The target is SpoIIID, a sporulation transcriptional regulator from Clostridia: MYAYIEERVLSLAEYIIEHESTVRAAAREFGISKSTVHQDMQTRLRQLDPMLAKEVRAILNKNKEERHIRGGMATYRKYKGEDHI

The starting binder is a nanobody (VHH): QVQLVESGGGLVQPGGSLRLSCAASGRFSDSSYRYAMAWFRQAPGQGLEAVATIGARRGYTYYADSVKGRFTISRDNSKNTLYLQMNSLRAEDTAVYYCAAIALRNGDVDYWGQGTLVTVSS

Predicted structure:
């Protein structure tokens, strides 16, 4: 793994943790594709620092779970808002 | 735009020390996650040589074998300034020294300084 790739992987991880960032926001900040962020955070980060990879995954899963909850609540409110129950 | 400006070069005797500085201007702090910083040098009649590199965040460092143990790269993100502390200087360290910003996306140098001359001579 080239030294600049290692530095990018660690910098991405630190950015995501510090800002509780999404993959999309990190990709935009670093000027790289979302698929590069995914590869860096899933494959490459696990090789470099498994504990940091676990921290990043927790943040990304939290963002995914919160998006699912928001989508579900928005759909419910749009459908009837309150009258289900 | 980012501009890199080196300073601190000059004439020094063998065994002496110099500290080079590289000030980054413009909106470099907004881009600090995107760049590793490096010092390169070019001796008279020679090609360009990478001397030292420091990472964007964790400060991971790399040194050419010719300078290990003698040179120390550092950066001060609050001042947007890169440093090269050069100790135990030798005649073969005589060169123009360039500051560079290496894009983490692809490893290319996006920005070069103009260079500062270091002459090591008795």
């Amino acid at each position: 793994m080239y030294a600049y790739i290692e530095e990018r992987v660690l910098s991405l991880a630190e950015y995501i943790i510090e800002h509780e960032s999404t993959v999309r926001a990190a990709a935009r900040e670093f000027g790289i594709s979302k698929s590069t962020v995914h590869q860096d955070m899933q494959t490459r980060l696990r090789q470099l620092d498994p504990m940091l990879a676990k921290e990043v995954r927790a943040i990304l899963n939290k963002n995914k779970e919160e998006r699912h909850i928001r989508g579900g609540m928005a759909t419910y409110r749009k459908y009837k808002g309150e009258d289900h129950i | 735009q980012v501009q890199l400006v080196e300073s601190g070069g000059g004439l020094v005797q063998p065994g002496g020390s110099l500290r080079l500085s590289c000030a980054a201007s413009g909106r470099f702090s907004d881009s600090s996650y995107r760049y590793a910083m490096a010092w390169f040098r070019q001796a008279p009649g020679q090609g360009l040589e990478a001397v030292a590199t420091i990472g964007a965040r964790r400060g991971y460092t790399y040194y050419a074998d010719s300078v290990k143990g003698r040179f120390t790269i550092s950066r001060d993100n609050s001042k947007n300034t890169l440093y090269l502390q050069m100790n135990s200087l030798r005649a073969e360290d005589t060169a123009v020294y360039y500051c560079a910003a290496i894009a983490l996306r692809n490893g290319d140098v996006d920005y070069w300084g103009q260079g500062t001359l270091v002459t090591v001579s008795s």

The site is mostly helical. Along one stretch of the target, acidic E6, E7, E14 and E18 lie among A3, Y4, R8, L10, S11 and Y15, and a second stretch contributes E29 and F30. Both chains are numbered sequentially, without an antibody scheme.

In the starting binder's CDR1 loop, Y33 rests on target Y15 and F30 and hydrogen-bonds to E18, while R34 meets target E29 and F30. In CDR2, A56, R57 and R58 cover target E7, L10 and E14. In CDR3, L104 lies against target Y4, E7 and R8.

All structures and outcomes here come from computation, and none has been measured. Each variant is compared with the parent, the best design up to that point, and all mutations are in the binder.

Y60R, in CDR2, is predicted to strengthen binding greatly. The tyrosine only grazes target A3 and E7, whereas the arginine forms salt bridges with E6 and E7 and lies along E7 and L10. A long, positively charged side chain seems well matched to carboxylates bordering a leucine. The pose shifts, bringing binder Y33 against target H19 and costing binder A56 its backbone hydrogen bond to E7. This variant becomes the parent.

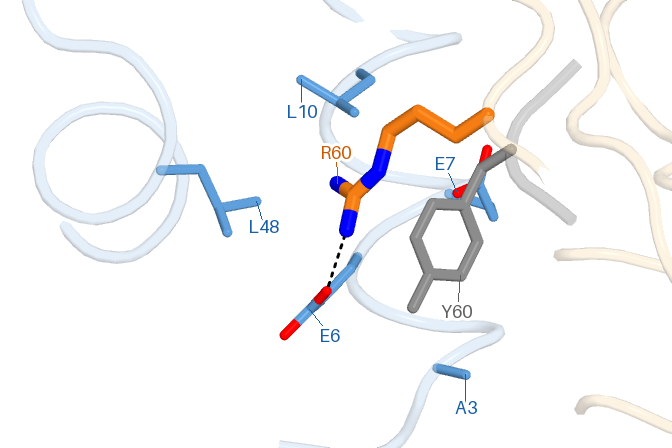
Y60R near target A3, E6, E7 and L10, with the old side chain gray, the new one orange and target residues blue. Here and below, any dashes link polar atoms that lie close in one sampled model; a bond that most other predictions lack is treated as absent in the text.

R34Y+Y62N+L104W, spanning all three loops, underperforms badly in silico. Binder position 34 loses its contacts with target E29 and F30, including a salt bridge, and position 62 loses its hydrogen bond to target E7. The tryptophan reaches target S11 and F30 but gives up Y4, and in the shifted pose binder R105 no longer bonds to target R8. No one mutation can be blamed, and none is kept.

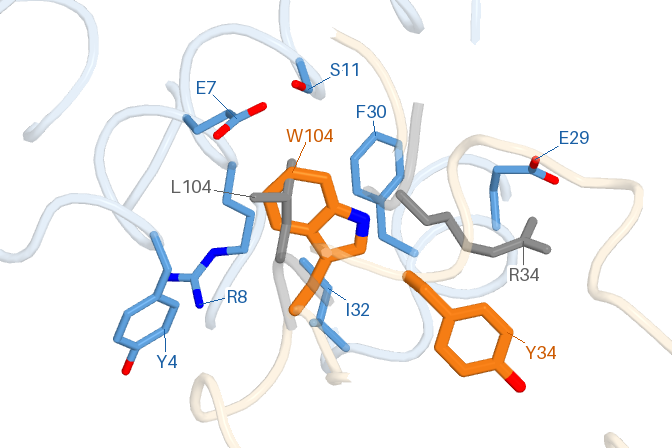
L104W and R34Y, with target Y4, E7, R8, S11, E29 and F30.

L104I is predicted to impair binding severely. The CDR3 leucine nestles against target Y4, E7 and R8, with a backbone hydrogen bond to R8. With isoleucine, the binder cannot be placed reliably. As the two residues are isomers, shape probably matters here beyond hydrophobicity, and leucine stays.

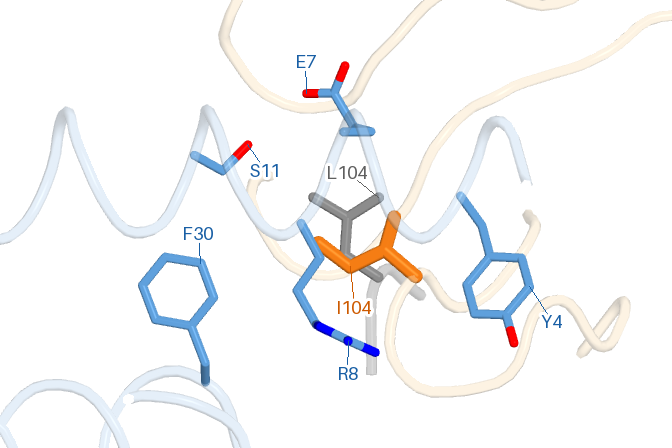
L104I among target Y4, E7, R8, S11 and F30.

A56G, in CDR2, outperforms the parent in silico. Alanine makes only glancing contact with target E7 and S11, while glycine restores the backbone hydrogen bond to E7, perhaps by letting the loop settle differently. As the pose shifts, binder R58 gains contact with target E14 and binder R34 bonds to the backbone of target R28. Binder Y33 exchanges target S11, E14 and E18 for E29. The mutation is carried forward.

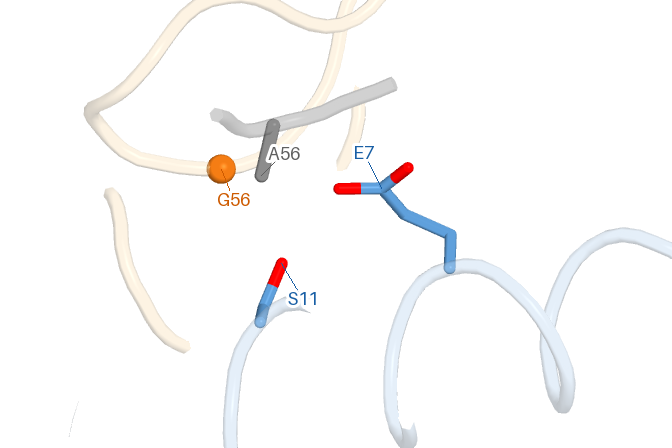
A56G beside target E7 and S11.

By the score, the neighboring mutation G55H is far inferior. Glycine scarcely reaches target E7, and histidine presses against it. That added contact does not explain the result, though the loop may need glycine's small size or backbone freedom. The parent stands.

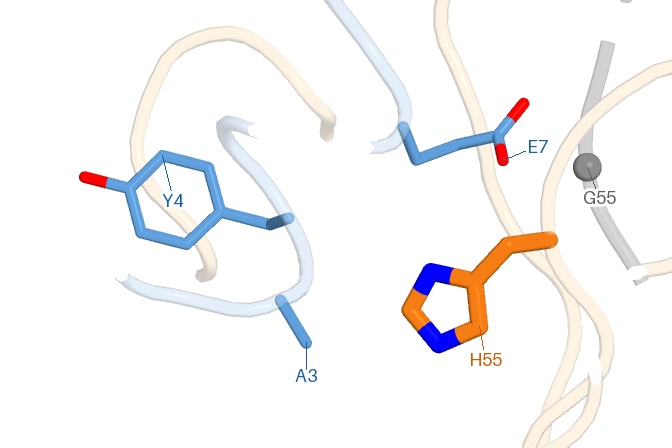
G55H with target A3, Y4 and E7.

G56P leaves predicted binding about the same. Proline, which has no amide hydrogen, replaces glycine's backbone hydrogen bond to target E7 with packing on the same residue. That bond therefore appears dispensable, but with nothing gained the parent keeps glycine.

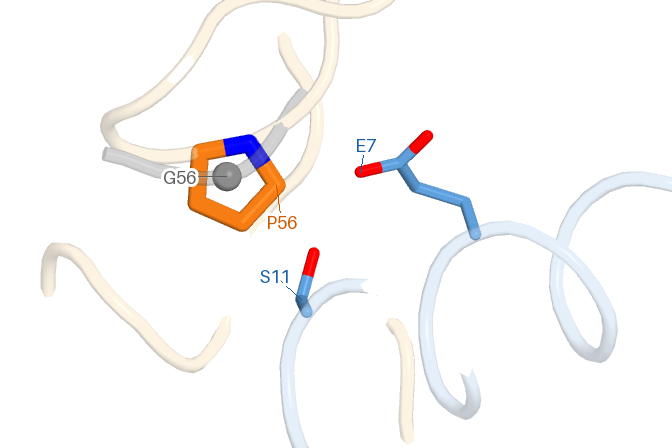
G56P next to target E7 and S11.

R60I is predicted to weaken binding sharply and is dropped. Isoleucine preserves the contact with target L10 but cannot replace arginine's salt bridges, which in this parent run to E7 and E14. New packing by binder R58 on target L10 and S11 does not compensate. Together with the earlier tyrosine, this suggests that charge is much of what position 60 contributes.

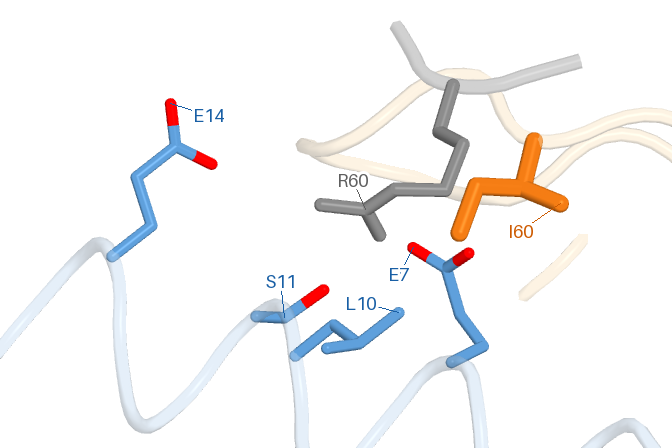
R60I with target E7, L10, S11 and E14.

S31D+R34S+V109I underperforms in silico. In CDR1, D31 brings a negative charge close to target E29, where serine had no steady contact. S34 still touches target F30 but lacks arginine's hydrogen bonds to the backbone of R28 and E29. Position 109, in CDR3, has no lasting contact in either form. Elsewhere, binder Y33 returns to its earlier partners, while G56 loses its bond to target E7 and R60 its bridge to target E14. Repulsion and lost bonds are both plausible causes, and the parent is retained.

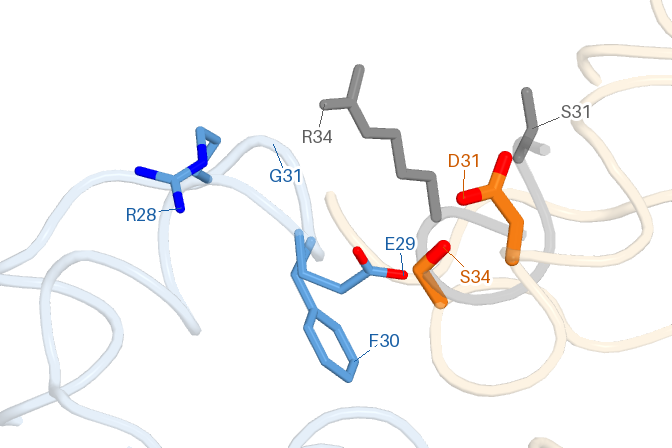
R34S and S31D near target R28, E29, F30 and G31.

L104D is far inferior by the score and is set aside. Leucine's fit against target Y4, E7 and R8 gives way to a complex with no dependable arrangement. Aspartate offers little nonpolar surface and would probably put its charge near that of E7.

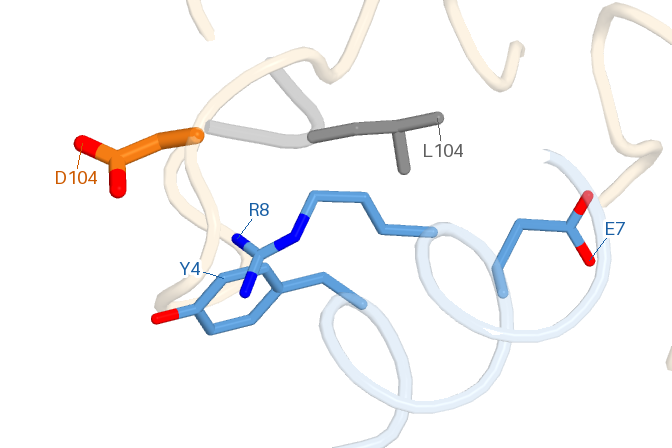
L104D laid onto the parent's pose, with target Y4, E7 and R8.

With G55R, binding is predicted to weaken greatly. Arginine leans on target E7, which glycine hardly touches, but forms no salt bridge. Positive charge is thus not useful everywhere along this acidic surface. As with histidine, a bulky residue may disturb CDR2, and G55 remains.

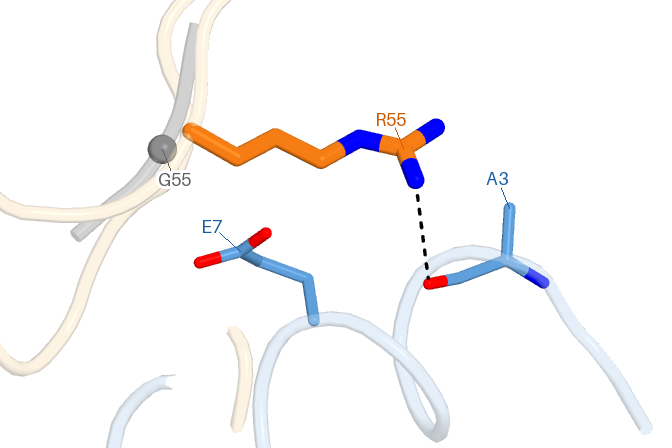
G55R beside target A3 and E7.

Y33D+R34N+G56T is predicted to improve binding. Locally, the changes are mostly losses. D33 abandons tyrosine's packing on target Y15, E29 and F30, and T56 merely brushes target E7, to which glycine was hydrogen-bonded. N34 holds on to target F30 and the backbone of E29, but not R28. The gains appear in CDR2, where binder R57 now bridges to target E29 and rests on F30, and binder R58 bridges to target E18. These new pairings may outweigh the losses, although no single mutation can be credited. All three pass into the parent.

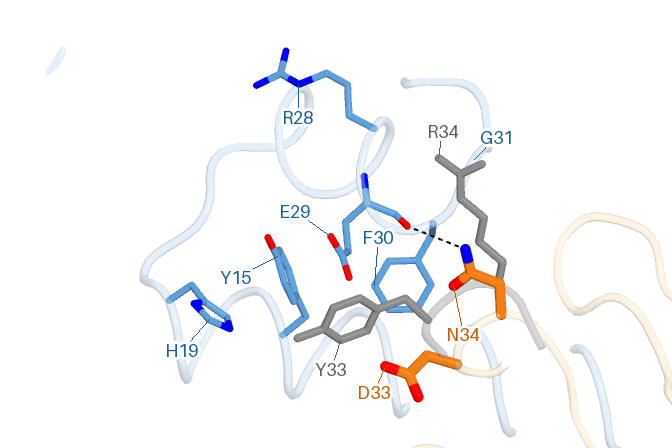
R34N and Y33D, with target Y15, H19, R28, E29 and F30.

Y62T, in CDR2, underperforms by a wide margin in silico. Tyrosine spreads over target A3, E6 and E7 and hydrogen-bonds to E7, whereas threonine just skims A3. Binder R58 also loses its bridge to target E18, and binder R60 trades target E7 and E14 for E6. The ring may both supply contact and help position the arginines, and it is retained.

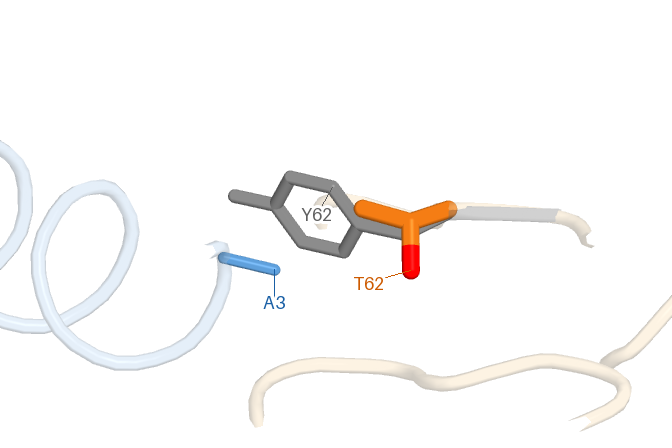
Y62T near target A3, with the parent laid onto the new pose.

For G55Y+R57S+L104I, the prediction is severely impaired binding. No trustworthy pose emerges, so new contacts cannot be assigned. R57S removes the side chain that engages target E29 and F30, while G55Y adds bulk where histidine and arginine fared poorly. L104I alone was very damaging in an earlier parent and could be sufficient here. All three are discarded.

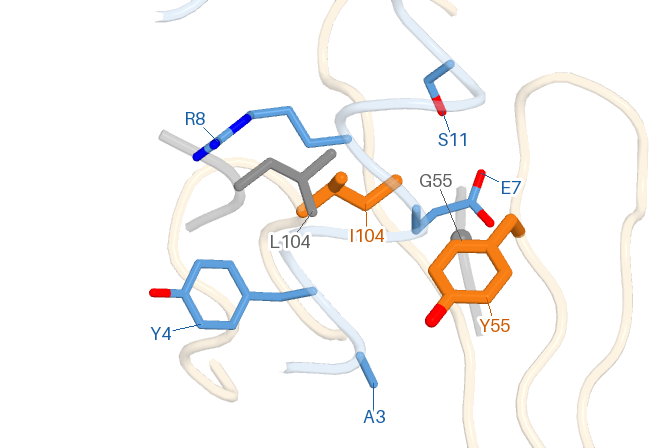
L104I and G55Y, with target A3, Y4, E7, R8 and S11.

N106R, in CDR3, is much inferior to the parent by the score. Asparagine hydrogen-bonds through its backbone to target Y4, and with arginine the binder's placement becomes uncertain. A backbone contact does not itself explain a side-chain preference, but the asparagine, which stays, may support the loop's shape.

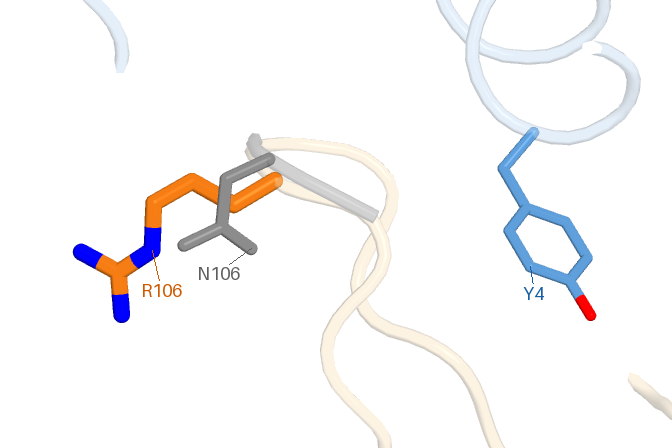
N106R beside target Y4.

A103F is predicted to weaken binding drastically and is not kept. This CDR3 alanine has only marginal contact with target Y4, yet the phenylalanine variant finds no convincing pose. One possibility is that the large ring displaces the loop carrying L104.

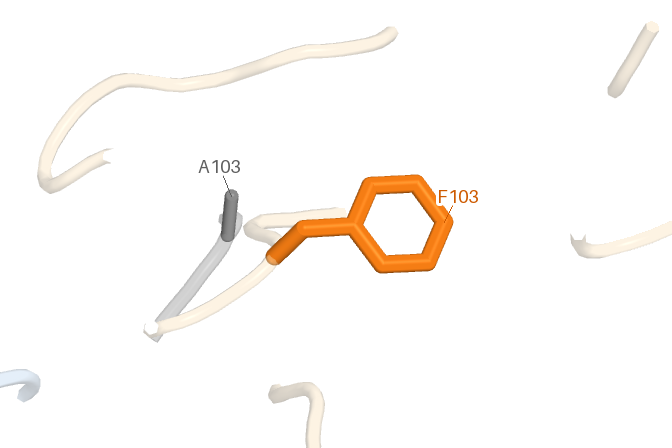
A103F laid onto the parent's pose, with no target residue close enough to draw.

In silico, N34S+G55S+L104Y underperforms heavily. The mutations alter the contact with target E29 and F30, the glycine beside target E7, and the leucine on target Y4, E7 and R8. The resulting complex is too uncertain to interpret. Losing the leucine is a likely contributor, but the effects cannot be separated, and the parent is unchanged.

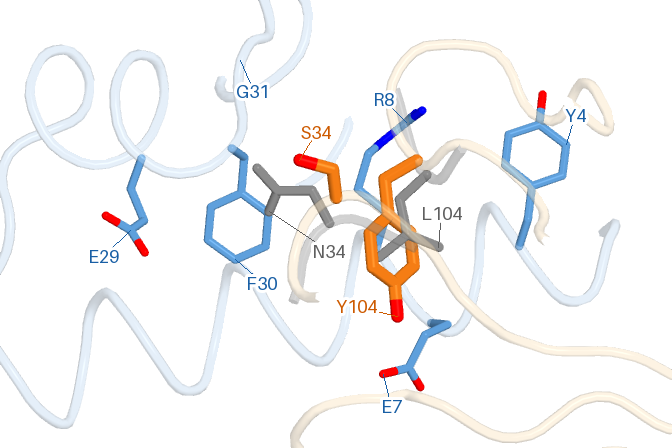
L104Y and N34S laid onto the parent's pose, with target Y4, E7, R8, E29 and F30.

L104D, now made in the current parent, is again predicted to impair binding greatly. Without leucine against target Y4, E7 and R8, the binder has no well-defined position. The intervening changes in CDR1 and CDR2 apparently do not make aspartate tolerable, and leucine is kept.

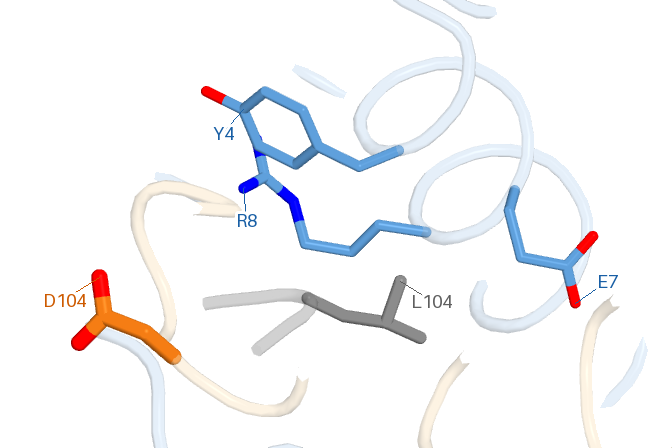
L104D overlaid on the current parent's pose, near target Y4, E7 and R8.

R57F, in CDR2, is far inferior by the score. Arginine forms a salt bridge with target E29 and lies on F30. Phenylalanine instead sits on target L10 and E14, with a backbone hydrogen bond to E7. Binder T56 and R60 gain polar contacts, but binder R58 loses its bridges to target E14 and E18. The ring may crowd out that neighboring arginine, so that one mutation costs the charge pairing of two residues. It is not adopted.

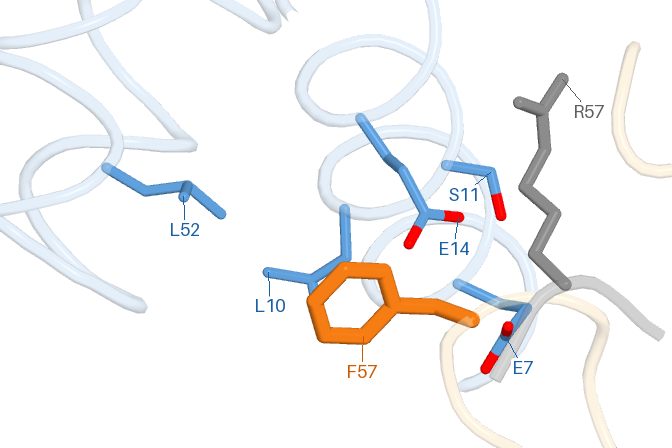
R57F with target E7, L10, S11 and E14, the parent laid onto the new pose.

The best design overall carries Y33D+R34N+A56T+Y60R. It is far superior to the start by the score, and its interface is predicted with confidence.

Its sequence is: QVQLVESGGGLVQPGGSLRLSCAASGRFSDSSDNYAMAWFRQAPGQGLEAVATIGTRRGRTYYADSVKGRFTISRDNSKNTLYLQMNSLRAEDTAVYYCAAIALRNGDVDYWGQGTLVTVSS

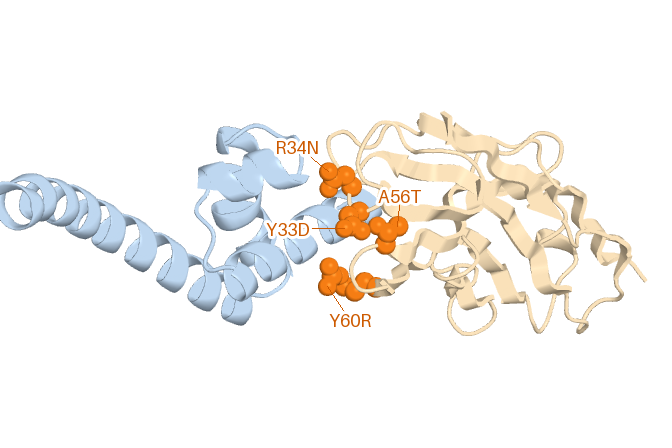
The final complex, with the target pale blue, the binder pale orange and side chains that differ from the start as orange spheres.

Against this target, the predictions favor a CDR2 that meets glutamates with well-placed arginines. Binder R60 pairs with target E7 and E14 while lying on L10, binder R58 pairs with E14 and E18, and binder R57 pairs with E29. Beside them, tyrosine is preferred at binder position 62, where it covers target A3, E6 and E7. In CDR3, the favored arrangement is leucine at 104 against target Y4, E7 and R8, accompanied by binder I102 on Y4 and backbone hydrogen bonds from positions 104 to 106. There is more latitude at binder position 56, and the best design manages with asparagine at 34 and no aromatic ring at 33.

The predictions disfavor hydrophobic replacements for the arginines at 57 and 60, a short side chain at 62, bulk at 55 or 103, and arginine at 106. They also disfavor every replacement tried for L104, even one as conservative as isoleucine.